# Tuning an antibody Fv against a DUF1488 protein

The target is a DUF1488 domain-containing protein from Hyphomicrobiales.

Target sequence: MSLNFPNQSRSYNASHDCVCFWGHESQFEVAFQIGSDALKRLNSTVPDDEEALLRVFDGNRVQIQKVAARAHAQKPDGFHRLSATDFG

Starting Fv, numbered sequentially along each chain: VH: EVQLVQSGAEVKKPGESLKISCKGSGYTSTFYFIGWVRQMPGKGLEWMGIIFLSDSFTRYSPSFQGQVTISADKSITTAYLQWSSLKASDTAMYYCARRSDDEISLFAHWGQGTLVTVSS VL: DIVMTQTPLSSPVTLGQPASISCRSSQSLVDRSGFTYLYWLQQRPGQPPRLLIYEASKRASGVPDRFSGSGAGTDFTLKISRVEAEDVGVYYCMQNLQQPLTFGGGTKVEIK

Backbone model:
């Protein structure tokens, strides 16, 4: 199995203005960030606070993970921060 | 087919309580927001607030904070808008809405509306 | 709050002729990533609102190509190239750059 996301782990990082989440490829953990700008693209009807952004993440996991897998496939060893431009 | 179906029209007197509903169907999970919008007679649209269906996390527009209660029952995929004591100024059409799963845009799916008439 | 101002309030138009609706915001609706958070809604008589245009210029699914949106920053326009009877209703612009979400006052399109 290539990159997958076996659990629902995610956390908000105020200093980087993002939600952090992790995938797994074989024995290796792959770290991702999704910026608040990207989360606003996914659902712009909610406030920008931590609790709302985490729920935007939770409600859009399938799309976020698909974009994350694509970014990882392109640059397997790269730093992975997803931005608004990665969603359309 | 994805749908939002709202409860029927209500005629009430000032001081009475009321709870109207917005039931979602055709969705595969409860991990989504439902928003509420008010349209007073002959007026435009006003955003009231949102609720995350899965855990009832809510946020209100400042002008509606403390004026209404937004709640949900995820087991029947239903959001609610509730007044403890109606005023004549609550007379309006109330819509629920959510974004499309297929688009990044907002408010692509709307309920049919619930007309609330409050008169003495 | 971002104030949204629509003109005209009413747009009587002859069937088959174009209609143009203007919307102005009190501040730019473009975010740091270059996306414009301007939306157009259509509300036909007796019906709920319907999304027509998102990101100022993109048509929502199922919206005919006679509807087009344009503009940037603070000045936006919705055009209907050839008005049909089914286009009668009230059109609203809406911003979602910042909370609270705010709407224009609406423009009524009607056949004269």
């Amino acid at each position: 199995m290539s990159l997958n996301f076996p659990n629902q782990s995610r956390s908000y990082n105020a200093s980087h203005d993002c939600v952090c989440f992790w995938g797994h490829e074989s024995q290796f953990e792959v770290a991702f960030q999704i910026g608040s700008d990207a989360l606003k693209r996914l659902n712009s009807t909610v406030p920008d606070d931590e609790e709302a952004l985490l729920r935007v993440f939770d409600g859009n996991r399938v799309q976020i993970q698909k974009v994350a897998a694509r970014a990882h496939a392109q640059k397997p060893d790269g730093f992975h921060r997803l931005s608004a431009t990665d969603f359309g | 087919e994805v749908q939002l179906v709202q409860s029927g029209a209500e005629v009430k007197k000032p001081g009475e309580s009321l709870k109207i509903s917005c039931k979602g169907s055709g969705y595969t999970s409860t991990f989504y927001f439902i928003g509420w919008v008010r349209q007073m007679p002959g007026k435009g649209l006003e955003w009231m607030g949102i609720i995350f269906l899965s855990d009832s996390f809510t946020r209100y527009s400042p002008s509606f904070q403390g004026q209404v209660t937004i709640s949900a029952d995820k087991s029947i995929t239903t959001a609610y808008l509730q007044w403890s004591s109606l005023k004549a100024s609550d007379t309006a059409m109330y819509y629920c809405a959510r974004r499309s799963d297929d688009e990044i845009s907002l408010f692509a799916h709307w309920g049919q509306g619930t007309l609330v008439t409050v008169s003495s | 709050d971002i104030v949204m101002t629509q003109t005209p309030l009413s747009s009587p138009v002859t069937l088959g002729q174009p209609a143009s609706i203007s919307c102005r915001s009190s501040q730019s609706l473009v975010d740091r990533s270059g996306f414009t958070y301007l939306y157009w809604l259509q509300q036909r008589p007796g019906q709920p609102p319907r999304l027509l245009i998102y990101e100022a210029s993109k048509r929502a699914s199922g919206v005919p190509d006679r509807f087009s949106g344009s503009g940037a920053g603070t000045d936006f326009t919705l055009k209907i190239s050839r008005v049909e009877a089914e286009d009668v209703g009230v059109y609203y612009c809406m911003q979602n750059l910042q909370q609270p979400l705010t709407f224009g006052g609406g423009t009524k399109v009607e056949i004269k």

Every structure and binding outcome here comes from computation, not from experiment.

## 1. VH F52->M

VH F52, in CDR-H2, rests against target R55. Replacing it with methionine is expected to reduce affinity sharply, so the starting Fv remains the working design. The mutant has no reliably modelled binding position. A flat aromatic ring probably suits arginine's broad, charged end better than a flexible chain does.

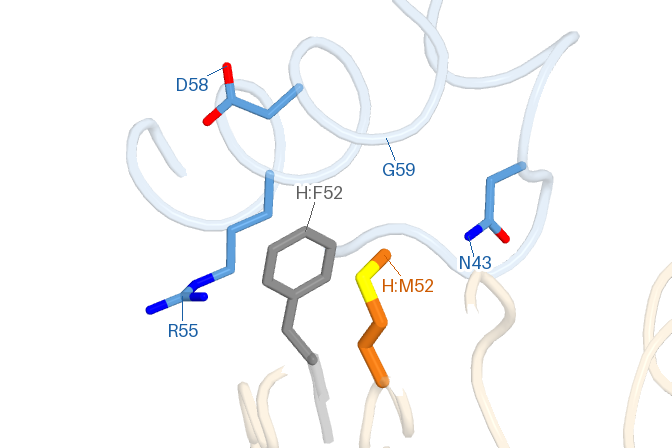
VH F52->M, with the old side chain gray, the new one orange, and target N43, R55, D58 and G59 blue. These views use one predicted model apiece and draw its polar contacts as dashes; the discussion ignores those that don't recur across predictions.

## 2. VL Y37->W

In CDR-L1, VL Y37 lies against target K40 and S44. Tryptophan here is expected to reduce affinity and is not kept. It preserves both contacts and also reaches target R41, so lost contacts do not explain the result. The larger ring may simply fit less comfortably.

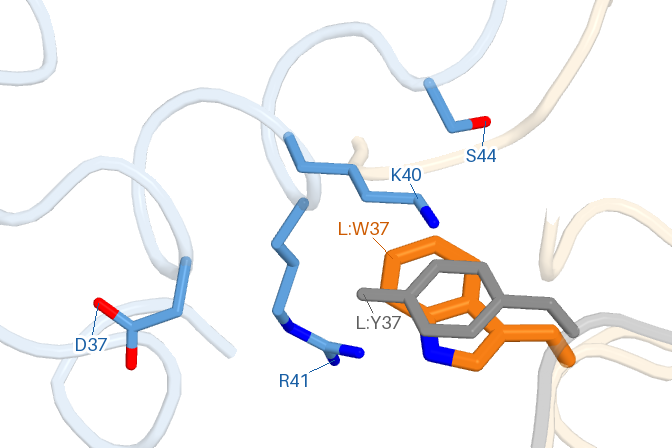
VL Y37->W beside target D37, K40, R41 and S44.

## 3. VL F35->R

VL F35, also in CDR-L1, covers target R41, A84 and T85. A large reduction in affinity is expected with arginine, and phenylalanine stays. The model cannot place this mutant with confidence, plausibly because a positive charge now faces target R41.

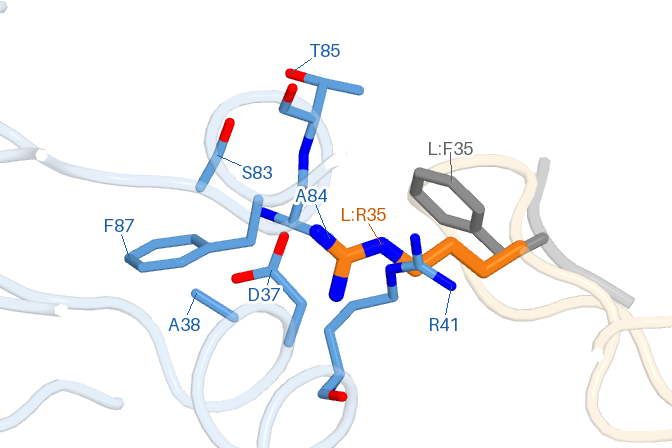
VL F35->R overlaid on the working design's pose, near target R41, A84 and T85.

## 4. VH F31->L + VL A60->Y

VH F31, in CDR-H1, only grazes target D58 and G59, while VL A60, in CDR-L2, makes no lasting contact. The pair is expected to enhance affinity, and this mutant becomes the working design.

The new residues engage the target no more than the old ones. Elsewhere, hydrogen bonds appear from VH E103 to the target's G88 backbone and from VL Y39 to target S44. The benefit may therefore be indirect, and neither replacement can be credited alone.

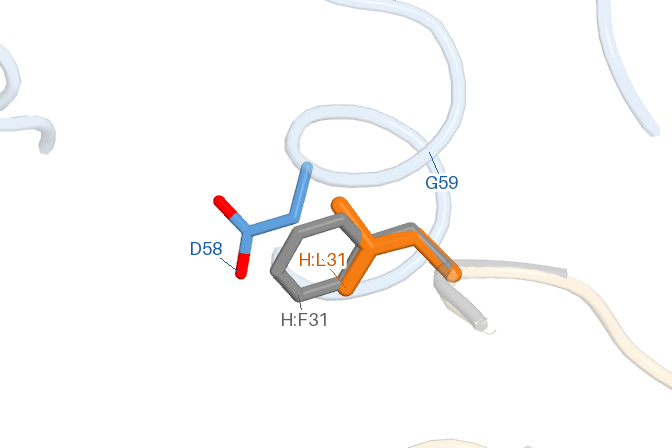
VH F31->L near target D58 and G59.

## 5. VH E103->D + VL E55->D

VH E103, in CDR-H3, touches target Q63 and hydrogen-bonds to the G88 backbone. VL E55, in CDR-L2, forms a salt bridge with target R41. Shortening both is expected to leave affinity about the same, and neither replacement is kept. VL D55 retains the bridge while VH D103 disengages, suggesting that the contacts of VH E103 are dispensable at this stage.

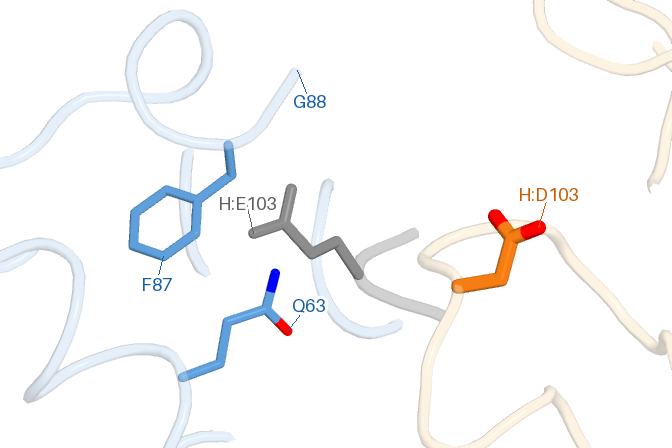
VH E103->D with target Q63, F87 and G88.

## 6. VH F33->L + VL E55->Q

VH F33, in CDR-H1, sits against target V46 and R55, and VL E55 pairs with target R41. Together the replacements are expected to reduce affinity greatly, so both are dropped. No dependable complex emerges. Losing the ring, the negative charge or both could be responsible.

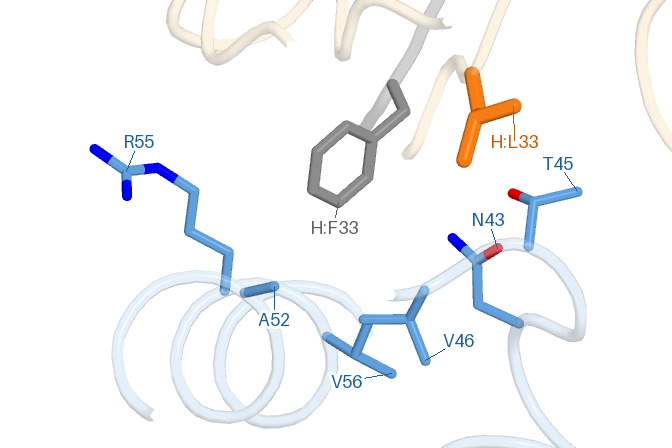
VH F33->L among target V46, R55 and V56.

## 7. VH E103->H + VH I104->L

VH E103 contacts target Q63 and G88, and its neighbour VH I104 leans on target R41. Expected affinity is essentially unchanged, and the working design stands. VH L104 touches target R41, L42 and F87, but VH H103 finds no steady partner and VL Y39 loses its bond to target S44. The gains and losses may cancel.

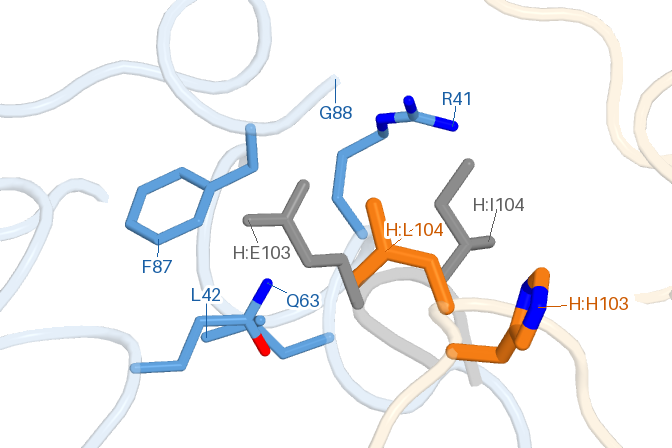
VH E103->H + VH I104->L beside target R41, L42, Q63, F87 and G88.

## 8. VH D55->G + VH F57->K

In CDR-H2, VH D55 forms a salt bridge with target R55, while VH F57 lies along target E51, A52 and R55. This mutant is expected to reduce affinity severely and is set aside. Its placement is uncertain. A likely reason is that target R55 loses both an acidic and an aromatic partner and gains a positive neighbour.

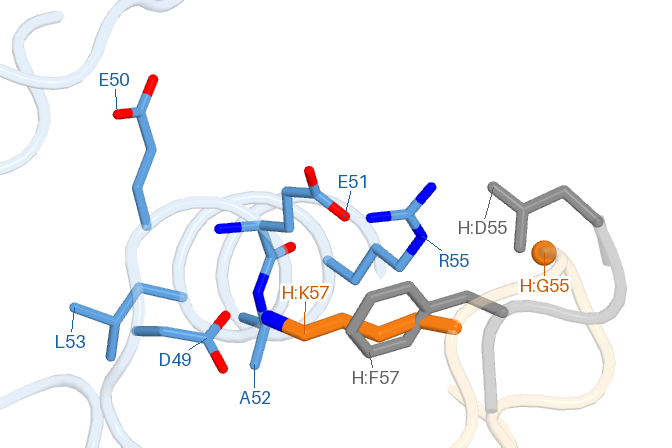
VH D55->G + VH F57->K overlaid on the working design's pose, near target E51, A52 and R55.

## 9. VH D55->W + VL F35->D

VH D55 pairs with target R55, and VL F35 covers target R41, A84 and T85. A steep reduction in affinity is expected, so neither replacement carries forward. Modelling yields no trustworthy arrangement. Each target arginine is offered a plausible new partner, but the shape and position of the original acid and ring may matter too.

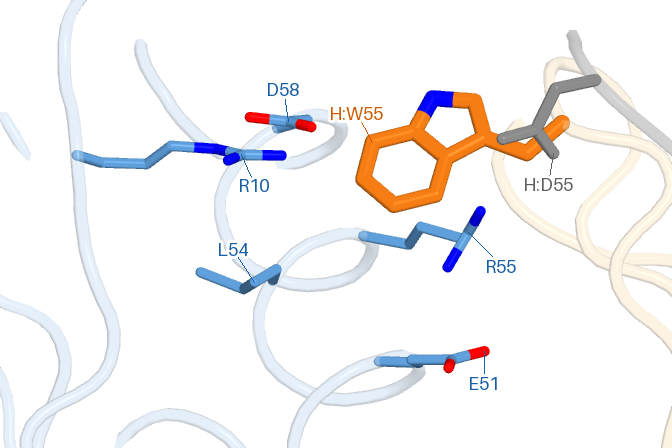
VH D55->W overlaid on the working design's pose, near target E51, L54, R55 and D58.

## 10. VH F57->L

VH F57 spans the target's helical residues E51, A52 and R55. Leucine is expected to reduce affinity sharply, and the ring is retained. The mutant cannot be positioned reliably. Since this is a single replacement, it suggests that hydrophobicity is insufficient here without a broad, flat face.

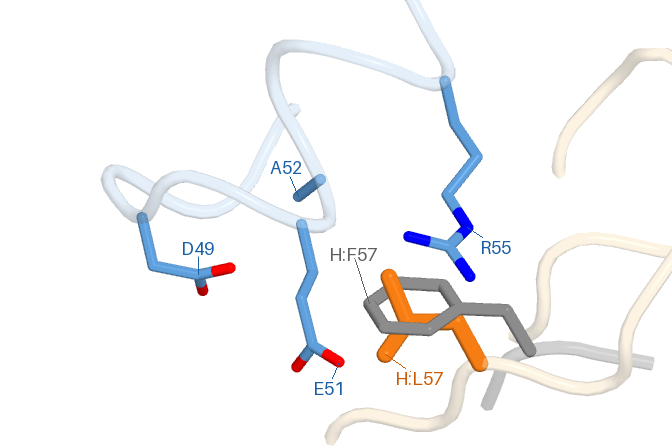
VH F57->L beside target D49, E51, A52 and R55.

## 11. VH F33->S

VH F33 contacts target V46 and R55. With serine, affinity is expected to be greatly reduced, leaving the working design as it is. No convincing binding mode is found. Small, polar serine probably cannot fill the ring's space, and a need for that ring would also fit the leucine in mutant 6.

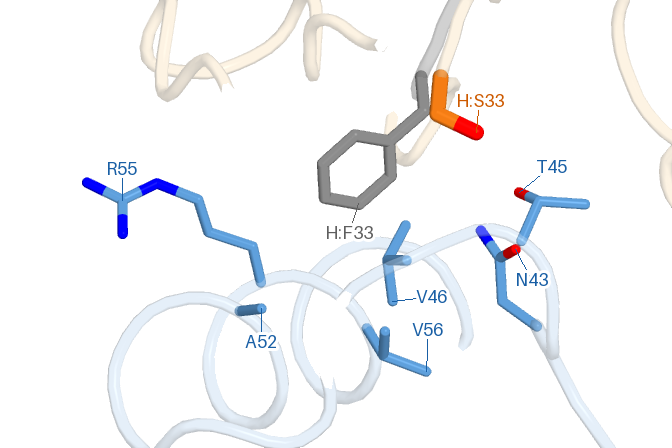
VH F33->S overlaid on the working design's pose, near target V46, R55 and V56.

## 12. VL F35->H

VL F35 lies over target R41, A84 and T85. Histidine is expected to reduce affinity and is not adopted. It touches and hydrogen-bonds to target R41 but gives up A84 and T85, and VH E103 loses its bond to target G88. A smaller, polar ring seems to do part of phenylalanine's job, which could explain why it costs less than arginine.

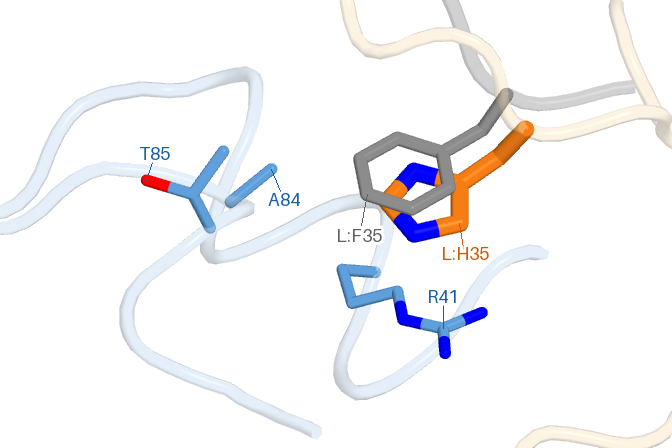
VL F35->H with target R41, A84 and T85.

## 13. VH D55->Y + VH I104->Y

VH D55 bridges to target R55, and VH I104 touches target R41. The two tyrosines are expected to reduce affinity markedly, and both are discarded. The bound arrangement is unresolved. Lost charge would fit every replacement of VH D55 so far, but each comes with a second change, and added bulk at VH 104 could also contribute.

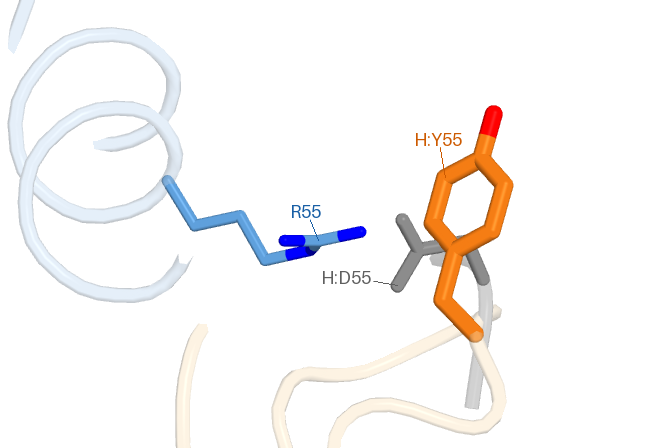
VH D55->Y overlaid on the working design's pose, next to target R55.

## 14. VL S33->R

VL S33, in CDR-L1, hydrogen-bonds to target D37. Arginine is expected to reduce affinity greatly, so serine stays.

The arginine does lie against target D37 and form a salt bridge, and VH I104 gains contact with target F87, although VH E103 loses its bond to target G88. These contacts do not explain so large a drop. Confining a long, charged side chain and stripping away its water may cost more than the bridge returns.

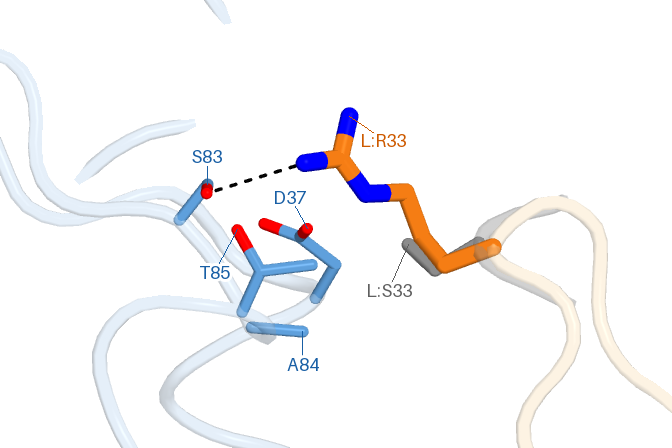
VL S33->R near target D37, S83, A84 and T85.

## 15. VH S29->N + VL N96->Q

VH S29, in CDR-H1, has no stable target partner. VL N96, in CDR-L3, hydrogen-bonds through its backbone to target K40, and both touches and hydrogen-bonds to target S44. Enhanced affinity is expected, and both replacements join the working design. VL Q96 makes the same contacts and VH N29 stays unengaged, so the contacts reveal neither the cause nor which replacement matters.

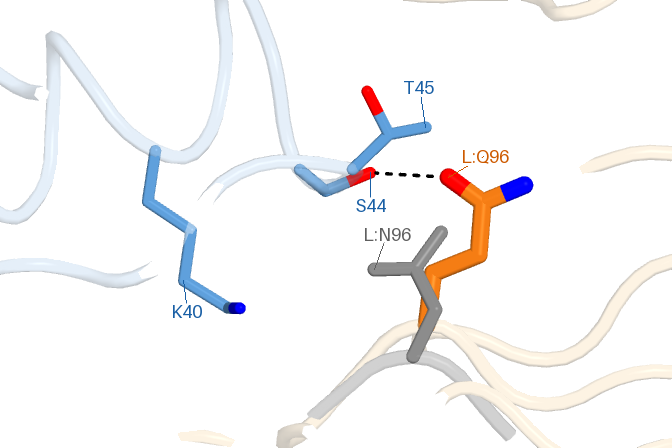
VL N96->Q beside target K40, S44 and T45.

## 16. VL D31->S

VL D31, in CDR-L1, makes no persistent contact with the target. Serine is expected to enhance affinity and is carried forward. It makes no steady contact either, but VH E103 now rests on target G88, and VH S105 hydrogen-bonds to the target's S44 backbone. Removing the charge may ease longer-range repulsion from target D37 and let the Fv settle differently.

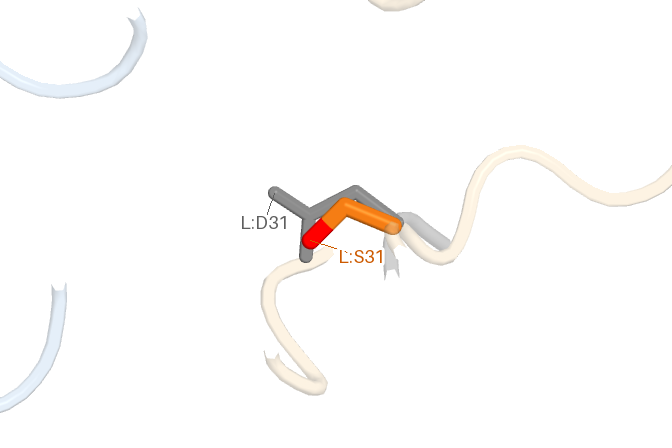
VL D31->S, with no target residue close enough to be drawn.

## 17. VL Y37->F + VL E55->S

VL Y37 now lies against target K40, R41 and S44, while VL E55 pairs with target R41. This combination is expected to reduce affinity sharply and is not kept.

VL F37 touches target D37, K40 and R41 but not S44, and VL S55 loses the bridge. VH E103 loses its bonds to target Q63 and G88, and VL R32 approaches the like-charged target R81. New contacts from VH I50 to target T45 and from VL S31 to target D37 apparently cannot compensate. The missing bridge is a plausible cause, though neither replacement is isolated.

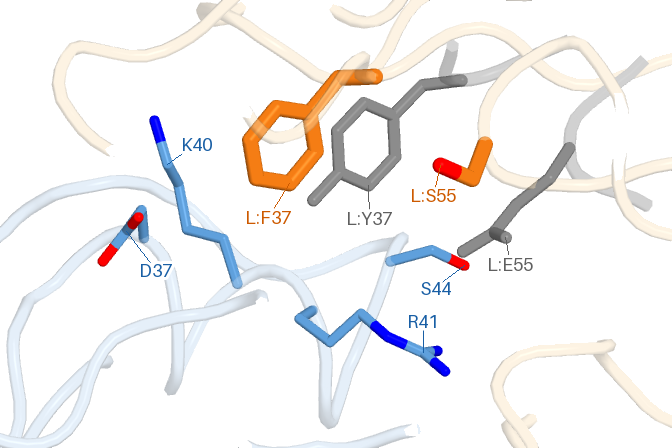
VL Y37->F + VL E55->S with target D37, K40, R41 and S44.

## The final design and what the target wants

The best design is mutant 16, carrying VH S29->N + VH F31->L + VL D31->S + VL A60->Y + VL N96->Q. Together these are expected to enhance affinity greatly over the start, and the interface is modelled with confidence.

Final sequence: VH: EVQLVQSGAEVKKPGESLKISCKGSGYTNTLYFIGWVRQMPGKGLEWMGIIFLSDSFTRYSPSFQGQVTISADKSITTAYLQWSSLKASDTAMYYCARRSDDEISLFAHWGQGTLVTVSS VL: DIVMTQTPLSSPVTLGQPASISCRSSQSLVSRSGFTYLYWLQQRPGQPPRLLIYEASKRYSGVPDRFSGSGAGTDFTLKISRVEAEDVGVYYCMQQLQQPLTFGGGTKVEIK

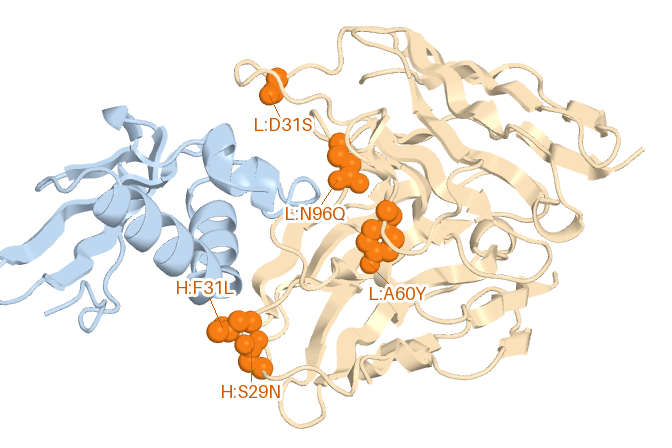
The final complex, with the target pale blue, the Fv pale orange, and side chains that differ from the start as orange spheres.

The predictions favor aromatic rings and acids around two target arginines. Target R55 wants phenylalanines at VH 33, 52 and 57, probably with aspartate at VH 55. Target R41 wants phenylalanine at VL 35, tyrosine rather than tryptophan at VL 37, and probably an acid at VL 55. The case for both acids rests on paired replacements.

Between these arginines, the target's N43 to P47 loop is held by residues including VH R59, R99, S105 and F107 and VL Y39, Q96 and Q99. VH 103 appears more tolerant, and VH 104 seems to accept isoleucine or leucine.

The predictions disfavor removing the central rings or putting arginine at VL 33 or 35, even where a salt bridge can form. They favor preserving the core contacts and adjusting their surroundings, as with a small, neutral serine at VL 31.